# Reading a minibinder interface with a PqqD family protein

The target, a PqqD family protein from Priestia megaterium: MNFQTSQNVVFTETDGEAVVLDIESGIYFGLDEVGVDIWKLIEQHGSSDKVKKNMLKMYDVQEEVLEVQLHTFLESLLEKGLITSV

The starting design, a 66-residue minibinder: MINEFTKKEIKEIKKLFKKNGLEADIEAFLSGNSPGEKSETIKRIQSRLKKALKAFRKARKKAKKQ

Co-folded model of the target and the binder:
């Protein structure tokens, strides 16, 4: 699946944590270090398969576990309008 | 594991945004902007959002050092 971050989102990061704000909807979403990595990979690659592959290189995690958790996380971002499918 | 800020943590960050006048910057963005004119207003919003995040992290860190 391919995604892009919404153009209405303002992102800020400090010390590995971040907040994203959709300035039209007023939705805030807070990211810890792992969520920041995923957000940046979406911006860089836009492909959930490429995000997964990069995450497997960065973290010691089972692929099957990551697939489920990444899917859940991306669905949450889609539902909130913070990313859009392309 | 992928972790999100809790609803309580988000509420605290929102309070810090209000103190920094973020609502006025958002209104200016929404009322007077086209996609091409966002840069200065977005930078101000981003800066205030960053200040709020830093303040939240500092408060959380202080609470954990007991």
């Amino acid at each position: 699946m391919n995604f892009q971050t919404s153009q209405n989102v303002v992102f800020t990061e400090t010390d590995g944590e971040a907040v994203v704000l959709d300035i039209e909807s007023g939705i805030y979403f807070g990211l810890d270090e792992v969520g920041v990595d995923i957000w940046k990979l979406i911006e860089q690659h836009g492909s959930s398969d490429k995000v997964k592959k990069n995450m497997l290189k960065m973290y010691d995690v089972q692929e099957e576990v990551l697939e489920v958790q990444l899917h859940t996380f991306l669905e949450s971002l889609l539902e909130k309008g913070l990313i859009t499918s392309v | 594991m992928i972790n999100e800020f809790t609803k309580k943590e988000i509420k605290e960050i929102k309070k810090l945004f209000k103190k920094n006048g973020l609502e006025a910057d958002i209104e200016a963005f929404l009322s007077g902007n086209s996609p091409g004119e966002k840069s200065e207003t977005i930078k101000r919003i981003q800066s205030r959002l960053k200040k709020a995040l830093k303040a939240f992290r500092k408060a959380r860190k202080k609470a954990k050092k007991q």

The site spans the target's strands, including Val10, Thr12, Val19, Tyr28 and Phe29, nearby loops carrying Asp15, Ile23 and Asp32, and a helical patch around Phe73. The binder meets it with an N-terminal loop and three helices. All structures here come from a model, and all binding effects are calculated from them rather than measured. Each design is compared with the parent sequence, meaning the best design so far.

## 1. What does I2L/N3Y/K14E do?

In the binder's N-terminal loop, Ile2 touches target Val34, Ile38, Gln69 and Phe73, and Asn3 hydrogen-bonds to target Asp32. Binder Lys14, in helix 1, rests on target Tyr28.

Computed binding goes up, and this becomes the parent sequence. The pose shifts: Leu2 settles among target Phe29, Leu31, Phe73, Leu77, Lys80 and Leu82, while Tyr3 hydrogen-bonds to target Glu17 and the Gly30 backbone. Binder Met1 takes over the bonds to target Asp32, and Glu14 has no stable partner. Burying leucine in a largely hydrophobic pocket plausibly helps.

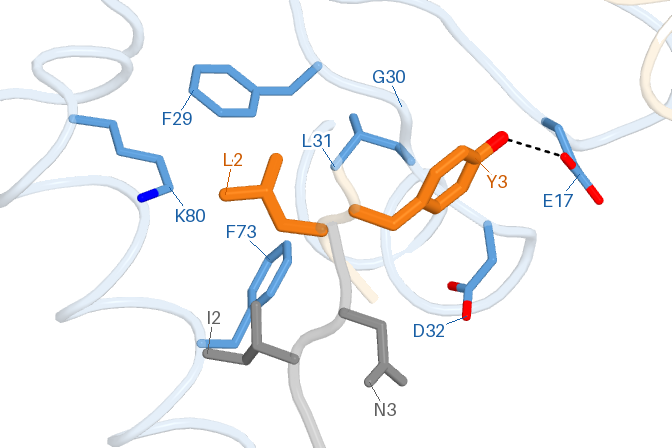
I2L and N3Y near target Glu17, Phe29 and Phe73, with old side chains gray, new ones orange and target residues blue. Dashes in these pictures mark polar contacts in a single prediction; only those that persist from model to model count as bonds in the text.

## 2. How does I42K/R57L fare?

Both positions lie in binder helix 3. Ile42 touches target Val10 and Ile23, and Arg57 forms salt bridges with target Glu17 and Glu33.

The design underperforms in silico. Lys42 gains hydrogen bonds to the backbone of target Gln7 and Val9, but Leu57 only grazes target Thr14 and Glu17. Losing the charge pairing may cost something in this parent.

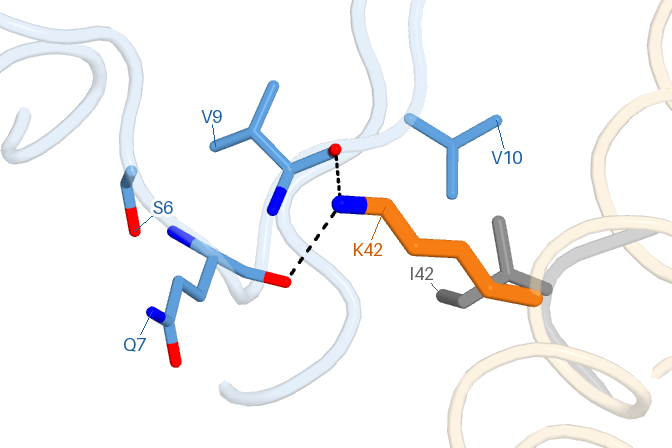
I42K beside target Gln7, Val9 and Val10.

## 3. What follows from F5Q/F29Y/K50T/R60Q?

Binder Phe5 covers target Val19, Tyr28, Phe29 and Gly30, and binder Phe29, in helix 2, touches target Ile23. In helix 3, Lys50 meets target Thr12 and Thr14, and Arg60 brushes target Glu17.

Predicted binding is sharply reduced, and the model cannot place the binder reliably. Putting polar glutamine on the nonpolar patch under Phe5 is a plausible cause, though no substitution is tested alone.

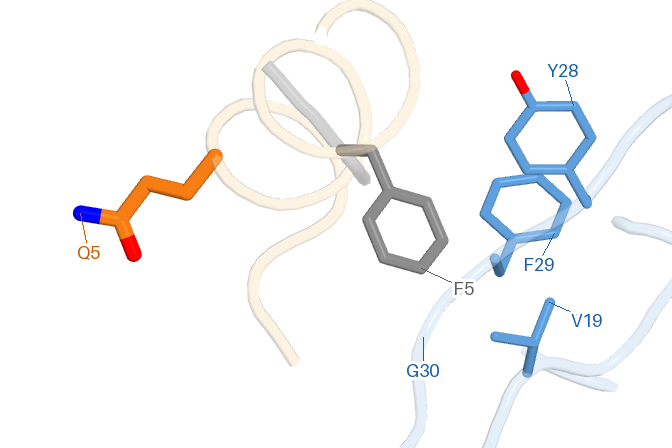
F5Q near target Val19, Tyr28, Phe29 and Gly30, with the variant laid onto the parent's pose.

## 4. What happens with M1L/I13V/Q46Y?

Binder Met1 bonds to target Asp32 through its backbone and touches target Ile38, Gln69 and Phe73. Binder Ile13 meets target Tyr28, while Gln46 lies against target Val10 and Thr12 and hydrogen-bonds to the Phe11 backbone.

This design is far less likely to bind, by the model, and has no dependable pose. Bulky tyrosine might fit poorly against the strand, but the cause is unresolved.

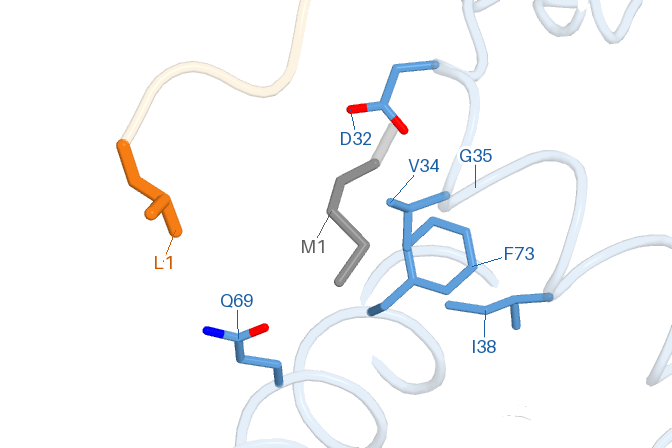
M1L near target Asp32, Ile38 and Phe73, with the variant laid onto the parent's pose.

## 5. Where does I10E/F29M/Q46E/R57K lead?

Binder Ile10 skims target Tyr28, and binder Phe29 touches target Ile23. Gln46 bonds to the backbone of target Phe11, and Arg57 pairs with target Glu17 and Glu33.

Computed binding goes down. Glu10 reaches target Tyr28, but Met29 hardly meets target Ile23. Glu46, lacking glutamine's amide donor, loses the backbone bond, and Lys57 turns to target Thr14 without forming salt bridges. These losses probably outweigh the gains.

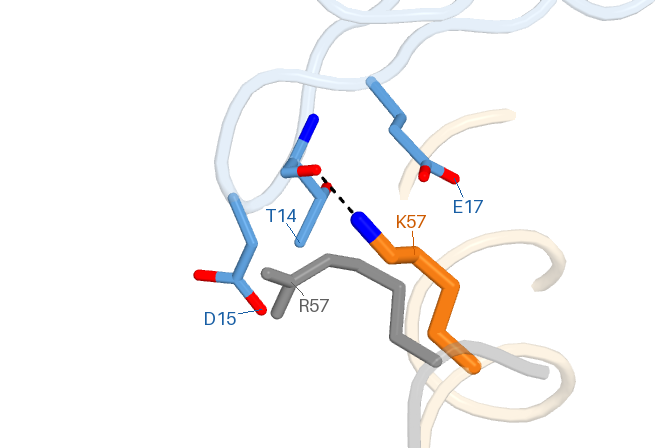
R57K beside target Thr14, Asp15 and Glu17.

## 6. What is the effect of M1L/K50L?

Binder Met1 sits against target Asp32, Ile38, Gln69 and Phe73, and binder Lys50 against target Thr12 and Thr14.

The pair badly underperforms in silico, yielding no trustworthy pose. Branched leucine may fit position 1 poorly, as design 4 also hints, or may be a poor neighbor for the target's threonine hydroxyls at position 50.

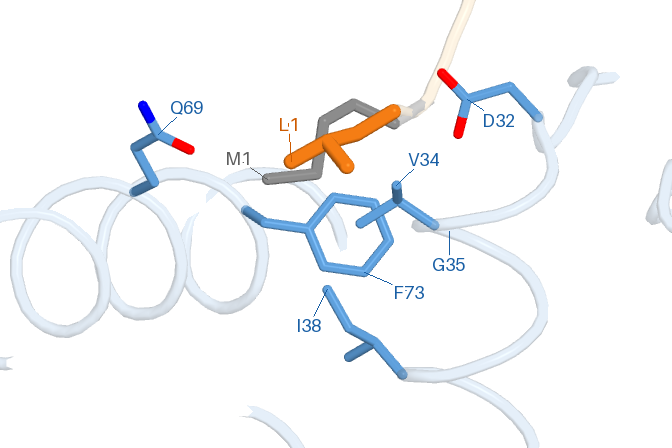
M1L near target Asp32, Ile38, Gln69 and Phe73.

## 7. What does L53V/R60E change?

In binder helix 3, Leu53 spans target Thr14, Glu17, Ala18 and Val19, while Arg60 lightly touches target Glu17.

Predicted binding is reduced. Val53 reaches only target Val19, and Glu60 has no lasting contact. The shorter side chain probably leaves the strand surface underfilled, and the new negative charge may be unwelcome near an acidic patch.

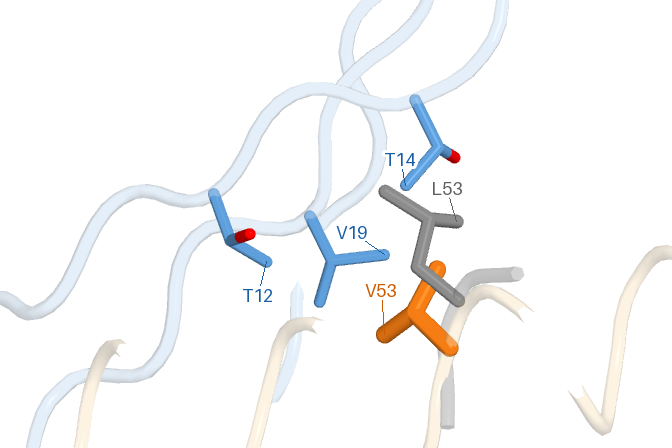
L53V beside target Thr12, Thr14 and Val19.

## 8. How does Y3N/G21N turn out?

Binder Tyr3 lies along target Gly30, Leu31 and Asp32 and hydrogen-bonds to target Glu17. Binder Gly21, in a loop, makes no regular target contact.

Computed binding goes down steeply, with no reliable pose. Asparagine is probably too short to reach target Glu17, although replacing a loop glycine could also disturb the binder's fold.

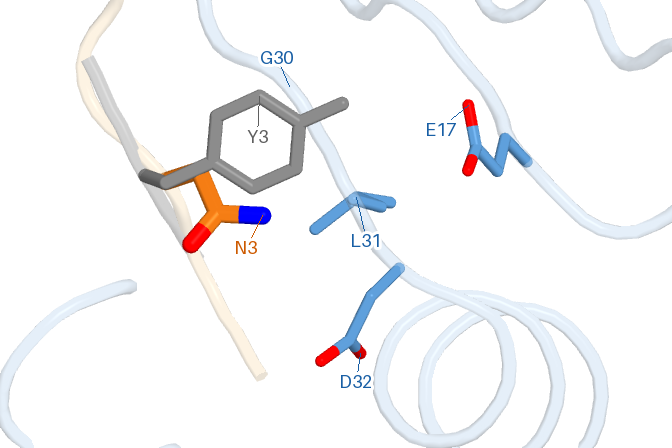
Y3N near target Glu17, Gly30, Leu31 and Asp32.

## 9. What comes of M1I/R57H?

Binder Met1 bonds to target Asp32 beside the helical patch. Binder Arg57 forms salt bridges with target Glu17 and Glu33.

By the model, the design is much less likely to bind, and its placement is uncertain. Histidine is shorter than arginine and mostly uncharged. Still, this is another branched residue at position 1 accompanying a lost pose, so branching there is suspect.

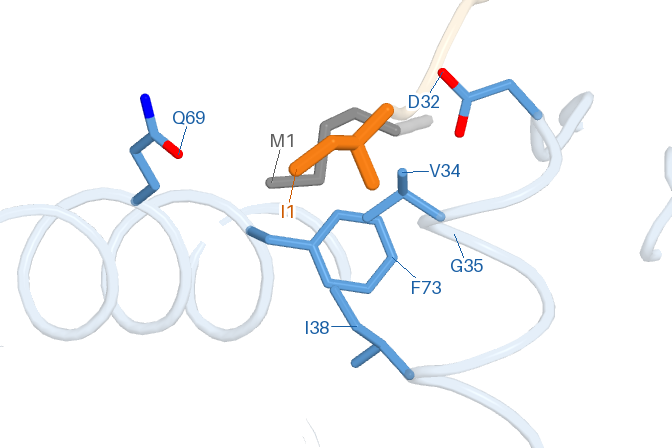
M1I near target Asp32, Ile38, Gln69 and Phe73.

## 10. What does E4D/F5L/I42L/L53F do?

Binder Glu4 touches target Phe29, and Phe5 covers target Val19 and Tyr28 through Gly30. Binder Ile42 meets target Val10 and Ile23, and Leu53 lies over target Thr14 and Glu17 through Val19.

It underperforms the parent sequence in silico. Phe53 extends to target Thr12, but Leu5 loses target Val19 and Gly30, while Asp4 and Leu42 make only glancing contacts. Looser packing at those positions may mask any benefit from Phe53.

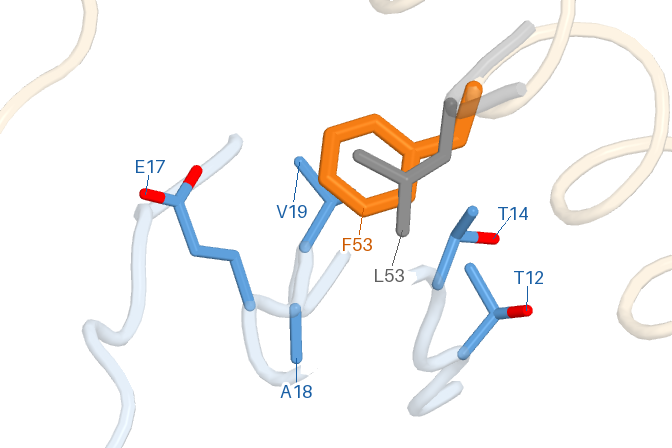
L53F beside target Thr12, Thr14, Glu17, Ala18 and Val19.

## 11. How does I10K/F29Y/I42K/K50H fare?

Binder Ile10 grazes target Tyr28. Binder Phe29 and Ile42 both touch target Ile23, with Ile42 also on target Val10, and Lys50 meets target Thr12 and Thr14.

Predicted binding is improved, and all four substitutions carry forward. Lys10 lies against target Tyr28, to which binder Glu14 now hydrogen-bonds. Tyr29 bonds to target Asn8, Lys42 to the backbone of target Gln7, and His50 to target Thr12 and the Glu13 backbone. Adding hydrogen bonds while keeping most packing probably helps. F29Y and I42K appeared in designs 3 and 2, so a poorer design can contain usable substitutions.

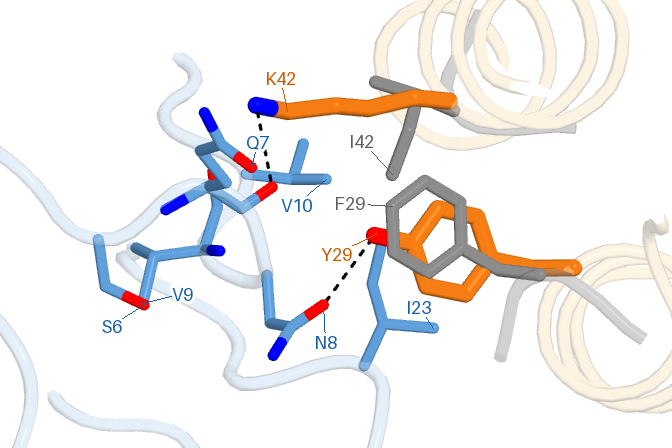
I42K and F29Y near target Gln7, Asn8, Val10 and Ile23.

## 12. What happens with M1A/L2E/Y3R/E14D?

Binder Met1 touches the target's helices, and Leu2 fills the pocket by target Phe73. Binder Tyr3 hydrogen-bonds to target Glu17, and Glu14 to target Tyr28.

Predicted binding is essentially unchanged, and the parent sequence stays. Ala1 keeps the backbone bonds to target Asp32, and Asp14 still bonds to target Tyr28. Glu2 forms a salt bridge with target Lys80, and Arg3 with target Glu17. Charge pairing may offset the lost hydrophobic packing, and methionine is apparently not essential at position 1.

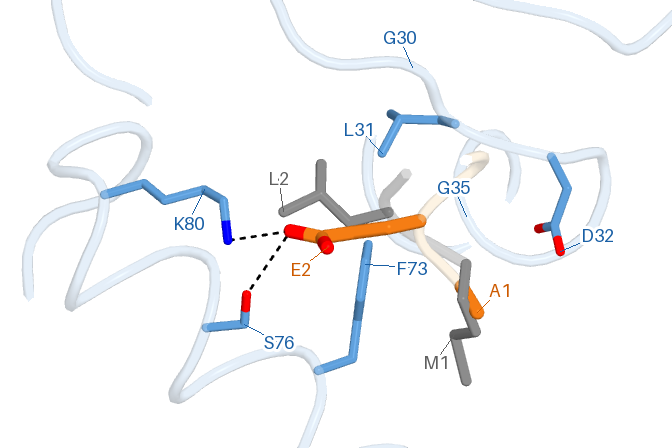
M1A and L2E near target Asp32, Phe73 and Lys80.

## 13. What follows from F5L/E14L?

Binder Phe5 covers target Val19, Tyr28, Phe29 and Gly30. Binder Glu14 touches target Tyr28 and hydrogen-bonds to it.

Computed binding goes down a long way. Leu5 retains only target Tyr28, which Leu14 scarcely touches and cannot bond to through its side chain. Together with designs 3 and 10, this suggests position 5 needs a broad ring, though the loss at position 14 may contribute.

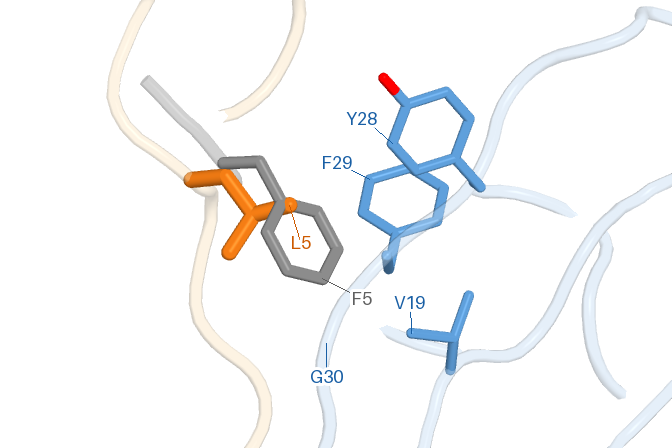
F5L beside target Val19, Tyr28, Phe29 and Gly30.

## 14. Where does L2F/Y3H/E4K/E14F lead?

Binder Leu2 occupies the pocket by target Phe73, and Glu4 touches target Phe29. Binder Tyr3 and Glu14 hydrogen-bond to target Glu17 and Tyr28, respectively.

The design is less likely to bind, by the model. Phe2 remains in the pocket, but His3 loses target Glu17, Lys4 has no steady partner, and Phe14 only brushes target Tyr28. The missing hydrogen bonds are a likely cost.

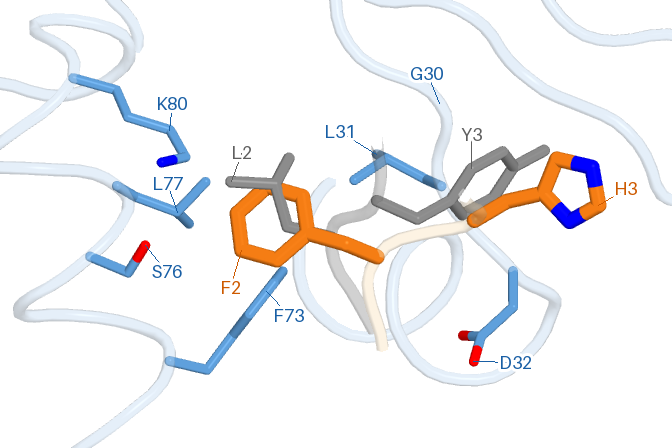
L2F and Y3H near target Gly30, Leu31, Phe73 and Leu77.

## 15. What is the effect of I26M/L53F?

Ile26, in binder helix 2, touches target Ile23. Binder Leu53 now contacts target Thr14 and Val19.

The pair outperforms the parent sequence in silico and replaces it. Met26 reaches target Leu21 as well as Ile23, and Phe53 spreads across target Thr12, Thr14, Glu17, Ala18 and Val19. Both probably help by covering more surface. Unlike in design 10, Phe53 here accompanies an intact Phe5.

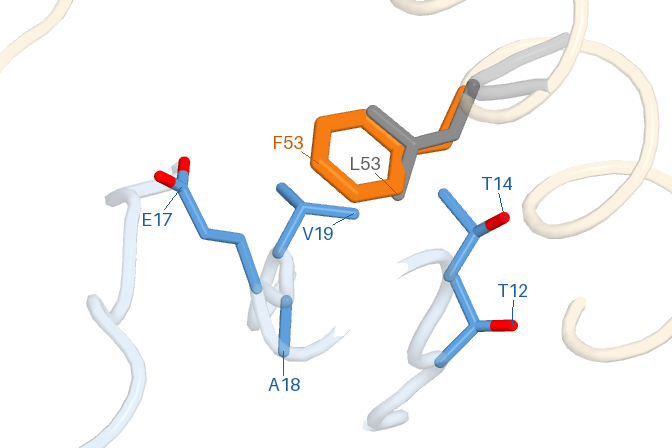
L53F beside target Thr12, Thr14, Glu17, Ala18 and Val19.

## 16. What does I13L/G32S change?

Binder Ile13, in helix 1, rests on target Tyr28. Binder Gly32, in a loop, has no consistent target contact.

Computed binding goes up, and both substitutions are kept. Leu13 only skims target Tyr28, and Ser32 finds no partner, so the contacts do not explain the gain. Leucine's greater helix preference could play a part.

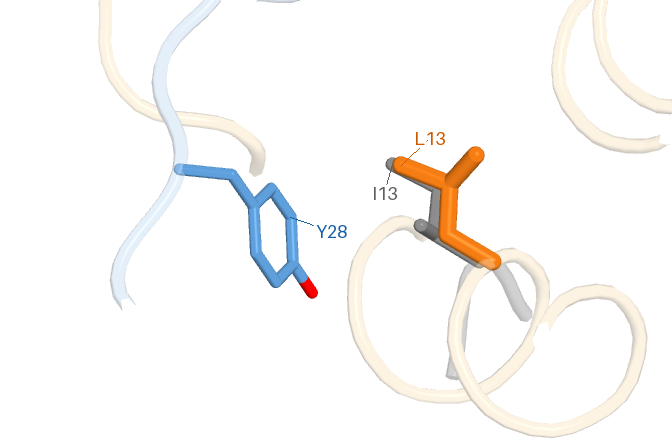
I13L beside target Tyr28.

## 17. How does E14D/R57L/K61A turn out?

Binder Glu14 hydrogen-bonds to target Tyr28. In helix 3, Arg57 and Lys61 form salt bridges with target Glu17 and Asp15, respectively.

In silico, the design about matches the parent sequence, which stays. Asp14 preserves the hydrogen bond. Leu57 and Ala61 give up the salt bridges, but binder Arg60 now pairs with target Glu17. That replacement may explain why R57L is tolerated here when design 2 fared worse.

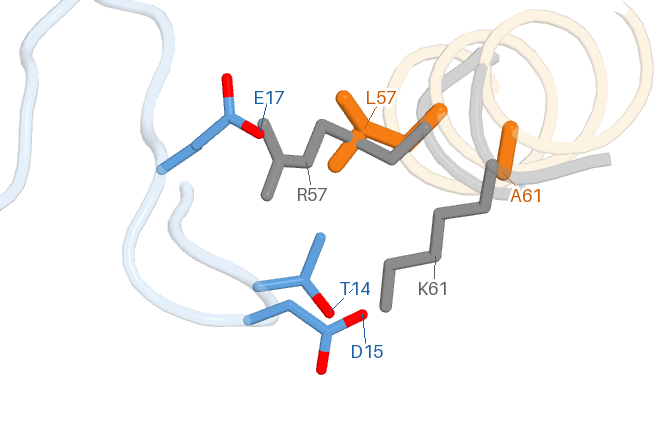
R57L and K61A near target Thr14, Asp15 and Glu17.

## 18. What comes of K8E/E12L/E40R/Q46K?

Binder Lys8 and Glu12, in helix 1, and Glu40, in helix 3, make no persistent target contact. Binder Gln46 touches target Val10 and bonds to the Phe11 backbone.

Predicted binding is improved, and this design is kept. Glu8, Leu12 and Arg40 remain off the interface, and Lys46 only grazes target Val10 and Phe11. Direct contacts do not account for the result, but a more positive binder may suit this acidic target.

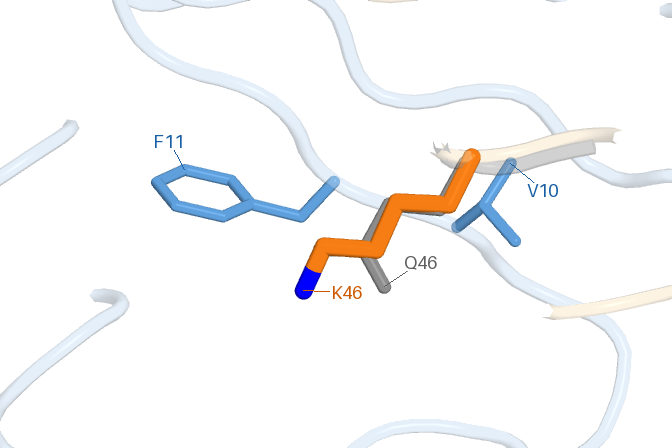
Q46K beside target Val10 and Phe11.

## What this target wants from a binder

Design 18 is the best overall, with a confidently modelled interface and far better predicted binding than the start.

Its sequence: MLYEFTKEEKKLLEKLFKKNGLEADMEAYLSSNSPGEKSRTKKRIKSRLHKAFKAFRKARKKAKKQ

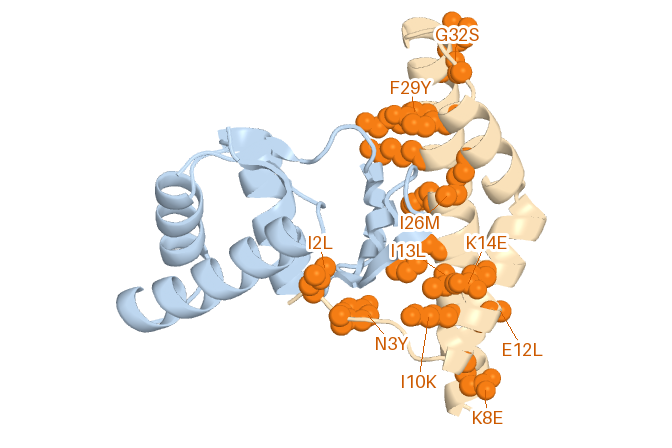
The final complex, with the target pale blue, the binder pale orange and side chains that differ from the start as orange spheres.

Because substitutions came in groups, preferences at single positions are inferences. The predictions favor an N-terminal loop whose backbone bonds to target Asp32 and Gly30. Binder Leu2 fills the pocket by target Phe73, position 3 needs a long hydrogen-bond donor such as tyrosine or arginine for target Glu17, and Phe5 covers target Val19 and Tyr28 through Gly30. Glutamate at position 2 is tolerated alongside other changes.

Along the helices, the predictions favor an acidic residue at binder position 14 for target Tyr28, and large nonpolar side chains, Met26 and Phe53, over target Leu21, Ile23 and Val19. Binder Tyr29, Lys42 and His50 combine packing with hydrogen bonds to target Asn8, Gln7 and Thr12. An arginine at binder position 57 or 60 complements target Glu17.

The predictions disfavor leucine or isoleucine at binder position 1, short side chains at 3 and 53, loss of the ring at 5, nonpolar residues at 14, and leaving the target's acidic patch without a positive partner.